User: How does a binder grip a site where acidic and polar side chains sit beside exposed hydrophobic loop residues? My target is an Rrf2 family transcriptional regulator from Paenibacillus, and the binder is an 84-residue helical minibinder.

Target sequence: MFCNSQFSVAVHMLAFIAKDQYDQVTSEQMAESVNTNPVVIRRILCRLARGNLVVSQPGVLGGTKLSRPAEQITLLDVYRVIEGCGAYSLHRSQPNETCTVGRNIVPVIDGIMQEAEAVIKDRLSRYTIADVLKQVLVLPQ

Starting binder: MSKASREFDAALKEFKKRMKAEIKQAEKDQDVEPAYALMRKFRKKFRRFLKKGLSKKQAKALAKDWKRVRKRLHKARRRIEAQQ

Structure prediction before any mutation:
């Protein structure tokens, strides 16, 4: 989340799809709006589809829709799909267990970061894709 | 060439003709909904042809013409929205 833009781009894509009332949205249309490579869009779409936030139909006749109304998709739903098990990283290998600090540091940091992440999750659960779209549409054009 | 193949070729020709007219009318009326409704009807029709099978040549023609029409309709919609 803090180290990359995948969450914010996913929210952008879902709001863009939610705004379209006429047709299924293509990855090219989303890439144009986000101003990024269609490959990036398709990678995020795969994650969103696996998380049941979008339904994609393959082929030239296909496109993407939301799996349910935008009012029923929270930013927490998007966070869970994009960030997986968490938005932070711990030590890549086990620290030295013969060291007092090394033995216990990872569970201590993890506990603190879990508390911080819980606050983020609570806040994100209060906003839907419909809320984001509404705020986007009231800003100056 | 088979009856099914002739029916697909006729449907593709009709799609291009009717969508061109509907997009032109949408610009006059400042309303794209009839053009998108027509496109959705043709999407259903072409999905039935795809399910029954198309030659490589027919599949390529469908892909080319569908993308072209979809792009033209999208551009017309953006022009209409920009005028509002």
């Amino acid at each position: 989340m803090f180290c990359n833009s995948q969450f914010s781009v996913a929210v952008h894509m879902l709001a863009f799809i939610a705004k379209d009332q006429y047709d299924q949205v293509t990855s090219e249309q989303m890439a144009e709006s986000v101003n990024t490579n269609p490959v990036v869009i398709r990678r995020i779409l795969c994650r969103l589809a696996r998380g049941n936030l979008v339904v994609s139909q393959p082929g030239v006749l296909g496109g993407t829709k939301l799996s349910r109304p935008a009012e029923q998709i929270t930013l927490l739903d998007v966070y869970r799909v994009i960030e997986g098990c968490g938005a932070y990283s711990l030590h890549r290998s086990q620290p030295n267990e013969t060291c007092t600090v090394g033995r216990n540091i990872v569970p201590v940091i993890d506990g603190i970061m879990q508390e911080a992440e819980a606050v983020i999750k609570d806040r994100l659960s209060r906003y839907t894709i419909a809320d984001v779209l509404k705020q986007v549409l009231v800003l100056p054009q | 060439m088979s009856k099914a193949s002739r029916e697909f070729d006729a449907a593709l020709k009709e799609f291009k003709k009717r969508m061109k007219a509907e997009i032109k009318q949408a610009e006059k009326d400042q309303d794209v909904e009839p053009a998108y409704a027509l496109m959705r009807k043709f999407r259903k029709k072409f999905r039935r042809f795809l399910k029954k099978g198309l030659s490589k040549k027919q599949a390529k023609a469908l892909a080319k013409d569908w993308k072209r029409v979809r792009k033209r309709l999208h551009k017309a919609r953006r022009r209409i929205e920009a005028q509002q």

Reply: It has to cover the nonpolar groups while replacing the hydrogen bonds that polar groups would otherwise make with water. Here the target presents Asp20, Asp23 and Glu32 alongside Tyr22, Val60 and Leu61. All structures and binding effects discussed here are computed, not measured.

User: The first trial is R43M. Binder Arg43, in helix 2, forms a salt bridge with target Asp23 and a hydrogen bond to the backbone of target Leu61. What happens?

Reply: The mutation is predicted to weaken binding relative to the parent, meaning the best design so far. No reliable binding arrangement emerges, but methionine plausibly falls short because it lacks arginine's charge and hydrogen-bond donors.

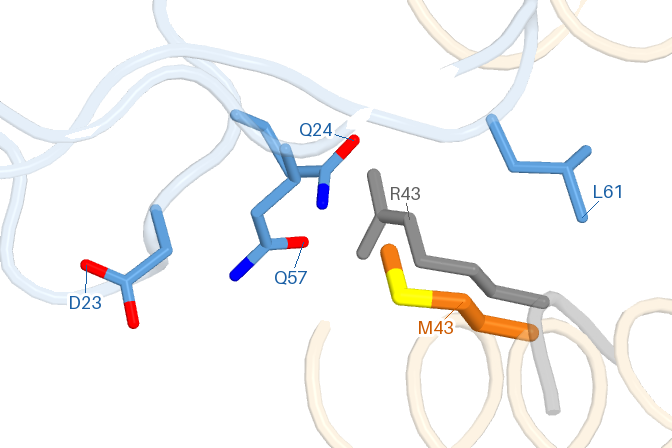
R43M is shown with the old side chain in gray, the new one in orange, and target Asp23, Gln24, Gln57 and Leu61 in blue. Throughout, dashed lines are the polar contacts of just the one model drawn; only those that persist from model to model count as bonds in the text.

User: What about R78K in helix 3, where binder Arg78 pairs with target Glu32?

Reply: Predicted binding is essentially unchanged, so the parent stays. Lysine makes the same salt bridge, suggesting that either cation serves.

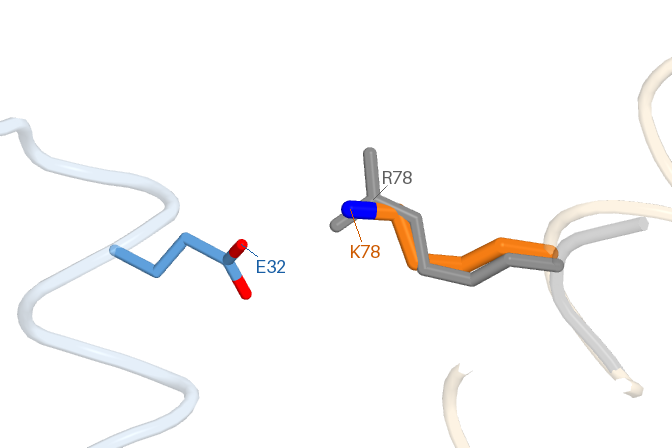
R78K is shown beside target Glu32.

User: And R70L/R77Y? Binder Arg70 pairs with target Asp23, rests against Thr26 and hydrogen-bonds to the backbones of Gln24, Val60 and Gly62. Binder Arg77 pairs with target Asp20 and lies against Tyr22.

Reply: This is expected to be a much weaker binder, and its placement on the target is uncertain. Removing cations that face aspartates is a likely cause, though the mutations' effects cannot be separated.

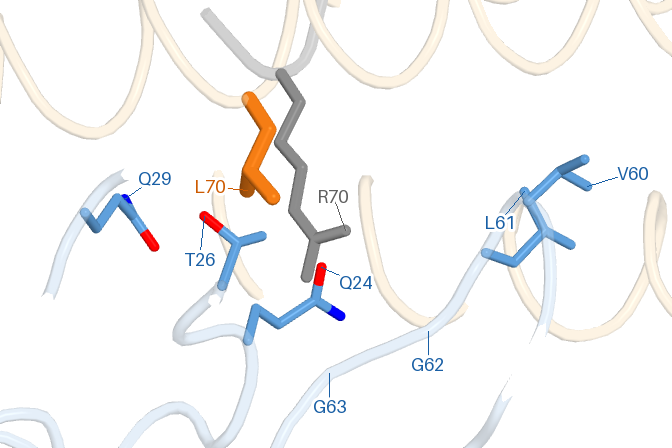
R70L is shown among target residues including Gln24, Thr26, Val60 and Gly62.

User: How does R43V fare, replacing the arginine that links target Asp23 and Leu61?

Reply: It is computed to be unfavorable. There is no dependable model of the contacts, but valine, like methionine, cannot supply arginine's polar interactions.

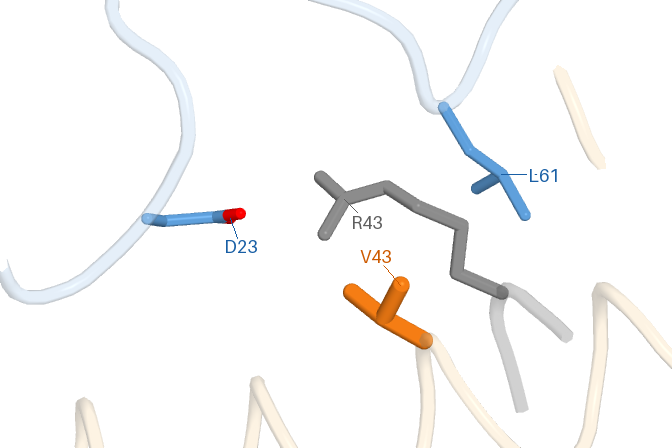
R43V appears with target Asp23 and Leu61.

User: Consider R47Y/R77K/R78L. Binder Arg47 hydrogen-bonds to target Gln57, while the other arginines pair with target Asp20 and Glu32.

Reply: The modelled interface improves, and this becomes the parent. Binder Tyr47 keeps the bond to target Gln57 and also leans on Leu61. Binder Lys77 retains target Asp20 and Tyr22, while binder Leu78 makes no lasting contact. Tyrosine's mix of polar and nonpolar character may explain the gain, but it is not tested alone.

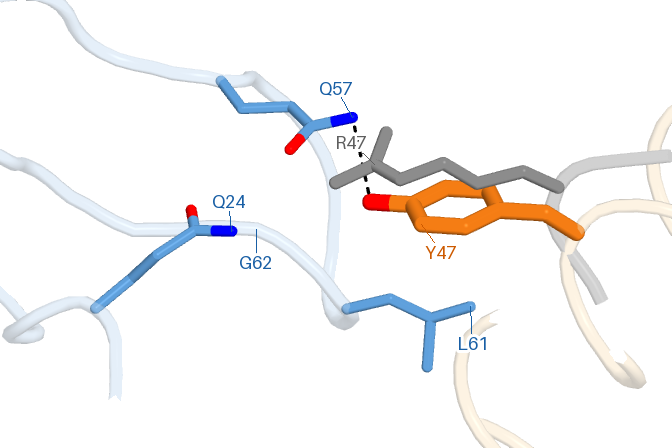
R47Y is drawn with target Gln24, Gln57, Leu61 and Gly62.

User: What does R40N/F46L/L50I do? Binder Arg40 hydrogen-bonds to the target's Tyr22 backbone. Binder Phe46 grazes target Leu61, and binder Leu50 sits against it.

Reply: The combination is predicted to weaken binding. Binder Asn40 only brushes target Tyr22, perhaps being too short for the backbone bond, while the other replacements make much the same contacts as before. Elsewhere, binder Arg70 loses target Thr26 and Val60, and binder His74 slips from target Gln29.

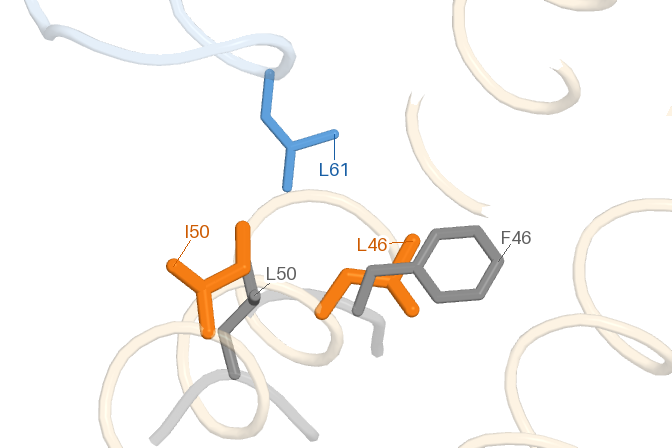
L50I and F46L are shown with target Leu61.

User: And A63Q/E81K? In the parent, binder Ala63 touches target Val60, and binder Glu81 forms a salt bridge with target Lys19.

Reply: A weaker binder is expected. Binder Gln63 still meets target Val60, but the charge reversal removes the salt bridge, leaving binder Lys81 skimming target Tyr22. Packing on target Thr26 and Gln29 also goes. Either the lost ion pair or the bulkier glutamine could be responsible.

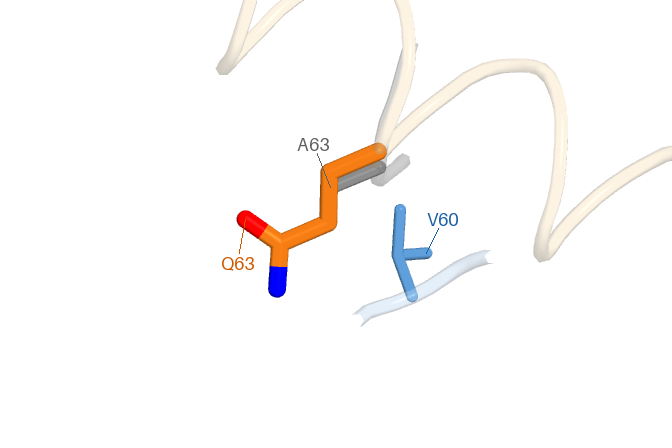
A63Q is shown next to target Val60.

User: What about Y47L/A59S/H74W? Binder Tyr47 engages target Gln57 and Leu61, binder Ala59 has no persistent partner, and binder His74 lies against target Gln29.

Reply: The modelled interface deteriorates. Binder Leu47 keeps target Leu61 but cannot hydrogen-bond to Gln57, which may be the cost. Binder Trp74 settles against target Phe16 instead of Gln29, another possible cause, and binder Ser59 remains unengaged.

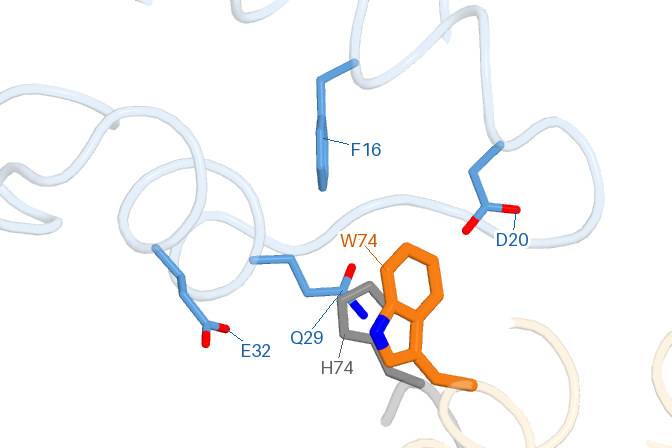
H74W is drawn with target Phe16, Asp20, Gln29 and Glu32.

User: R43I/Y47S changes the binder residues that bond to target Asp23 and Gln57 and share Leu61. What is the prediction?

Reply: It is computed to be strongly unfavorable. Both new side chains make only glancing contact, and binder Glu33, Tyr36 and Arg40 lose interactions with target Tyr22 or Asp23. The shorter residues seem to loosen much of helix 2's hold.

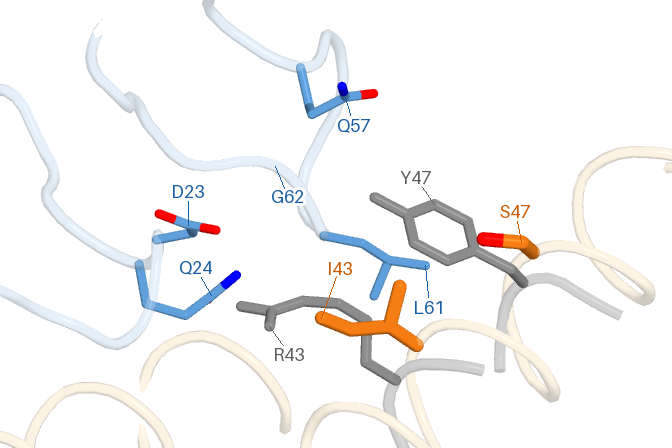
R43I and Y47S appear with target Asp23, Gln24, Gln57, Leu61 and Gly62.

User: How about R43N/W66I/K67W? Binder Arg43 links target Asp23 and Leu61, binder Trp66 covers target Val60 and Leu61, and binder Lys67 touches that same valine.

Reply: Binding is predicted to weaken sharply, with no trustworthy arrangement of the complex. Giving up a salt bridge and a broad aromatic surface together may be too costly, although no single mutation can be blamed.

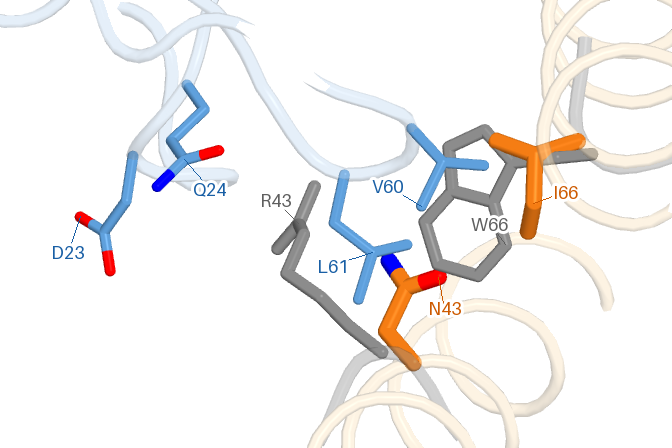
W66I and R43N are shown with target Asp23, Gln24, Val60 and Leu61.

User: What does H74N do, given that binder His74 rests on target Gln29?

Reply: The modelled interface is about as good as before, and the parent is kept. Asparagine hardly reaches target Gln29, and binder Arg70 loses target Thr26, so the histidine's contact seems to contribute little.

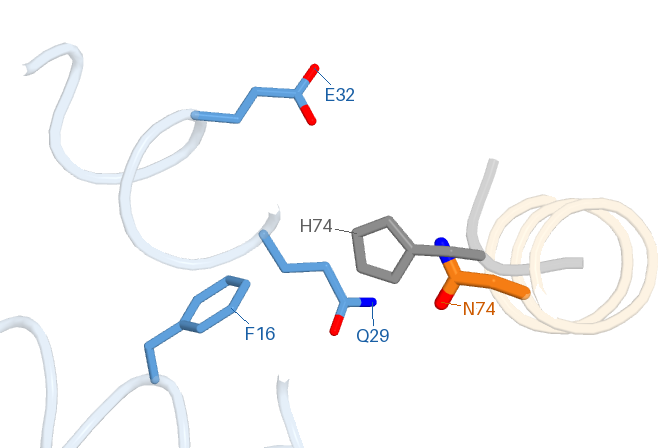
H74N is shown near target Phe16, Gln29 and Glu32.

User: And A63V/W66M? Binder Ala63 and Trp66 both meet target Val60, and the tryptophan also covers target Leu61.

Reply: This is expected to be a far weaker binder. Both replacements keep those partners, and binder Arg43 and Phe46 even gain packing on target Leu61, while binder Arg70 loses target Thr26. The contacts do not explain so large a drop, though methionine may fit the loop less well than a flat ring.

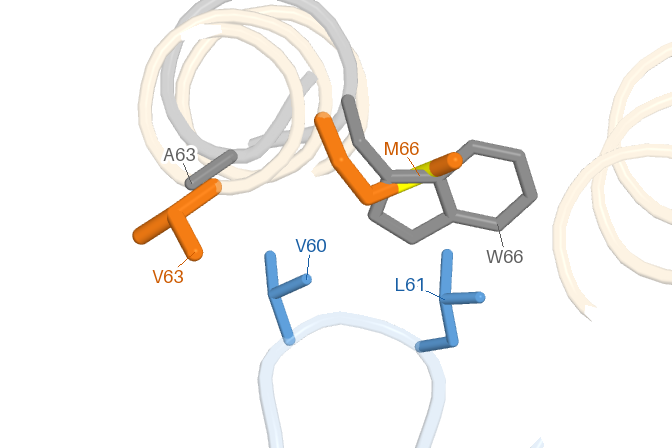
W66M and A63V are drawn with target Val60 and Leu61.

User: What if the same binder residues, facing target Val60 and Leu61, change through A63I/W66P?

Reply: The modelled interface deteriorates severely. Binder Pro66 still touches both, but binder Ile63 has no stable contact. The binder's Tyr47, Leu50 and Lys67 lose their packing on this loop, while its Phe15, Met39 and Arg43 close on target Leu61. Proline may distort helix 3 and shift the fit.

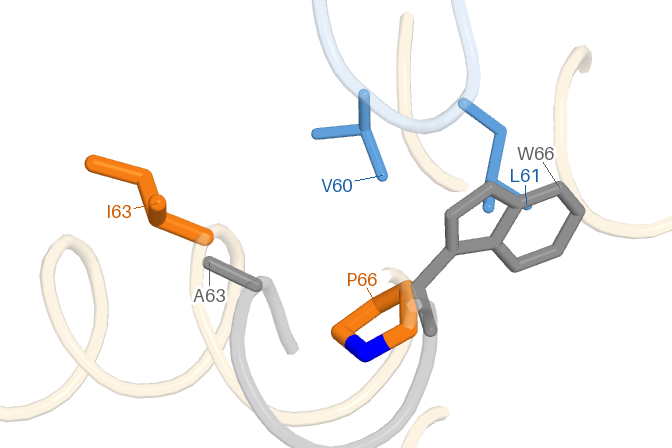
W66P and A63I appear beside target Val60 and Leu61.

User: How does H74Y fare, replacing the histidine against target Gln29?

Reply: It is predicted to strengthen binding and is carried into the parent. Binder Tyr74 lies against the same glutamine, so no new partner explains the gain. Its larger ring may simply cover that side chain better.

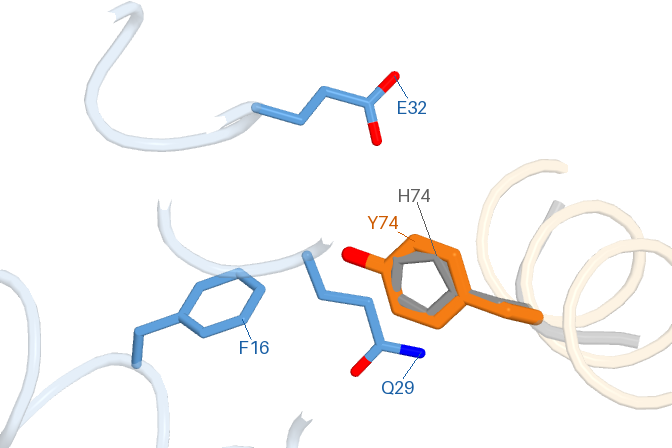
H74Y is shown with target Phe16, Gln29 and Glu32.

User: What about F46W/K75R? Binder Phe46 only grazes target Leu61, and binder Lys75 holds nothing consistently.

Reply: The pair is computed to be favorable and joins the parent. Binder Trp46 now presses against target Leu61, and binder Arg75 forms a salt bridge with target Glu32. Greater reach could help at both positions, but their shares are unknown.

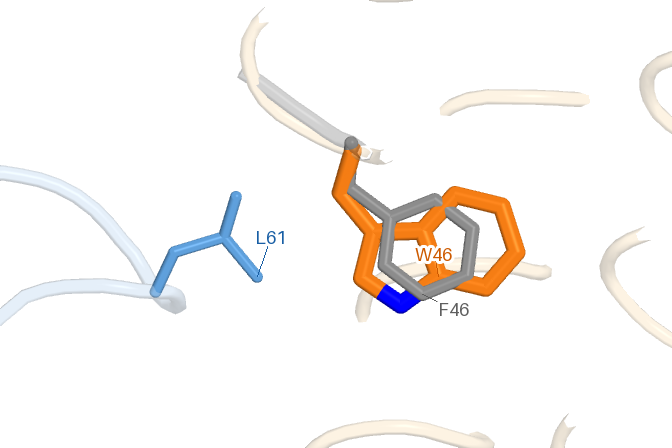
F46W is drawn beside target Leu61.

User: And V32Y/E33I/A63L? Binder Val32 and Glu33 lie against target Tyr22, and binder Ala63 against target Val60.

Reply: A much weaker binder is expected. The replacements keep their partners, but binder Lys77 leaves target Tyr22 and sits near the like-charged Lys19, while binder Met39 meets target Asp23. Repulsion, or crowding by larger side chains, may account for the loss.

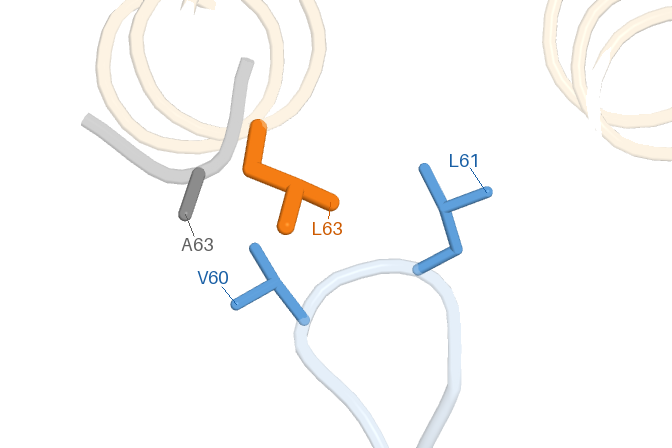
A63L is shown with target Val60 and Leu61.

User: Which design comes out best overall?

Reply: The one carrying F46W/R47Y/H74Y/K75R/R77K/R78L. It is predicted to bind far more strongly than the start, and its interface is modelled with confidence.

Final binder: MSKASREFDAALKEFKKRMKAEIKQAEKDQDVEPAYALMRKFRKKWYRFLKKGLSKKQAKALAKDWKRVRKRLYRAKLRIEAQQ

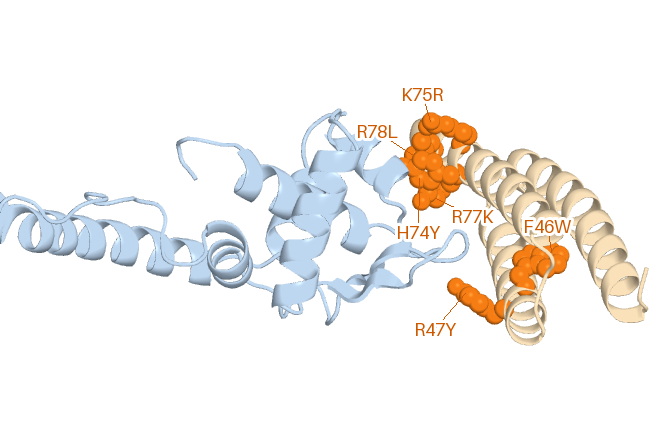
The whole final complex is shown with the target in pale blue, the binder in pale orange and the side chains that differ from the start as orange spheres.

User: So what does this target want from a binder?

Reply: The predictions favor complementary charges alongside aromatic packing. Binder Arg43 and Arg70 pair with target Asp23 while bonding to loop backbone. Binder Lys77, Arg75 and Glu81 match target Asp20, Glu32 and Lys19, respectively.

Around target Val60 and Leu61, the favored binder residues are the broad Trp46 and Trp66, the small Ala63, and Tyr47, which also hydrogen-bonds to target Gln57. Binder Tyr74 suits target Gln29, and binder Val32, Glu33, Tyr36 and Arg40 hold target Tyr22.

The predictions disfavor uncharged replacements for binder Arg43. They also argue against enlarging the binder's Ala63, replacing its Trp66 or Arg70, or removing the hydrogen bond at its position 47, although those warnings rest on combined mutations.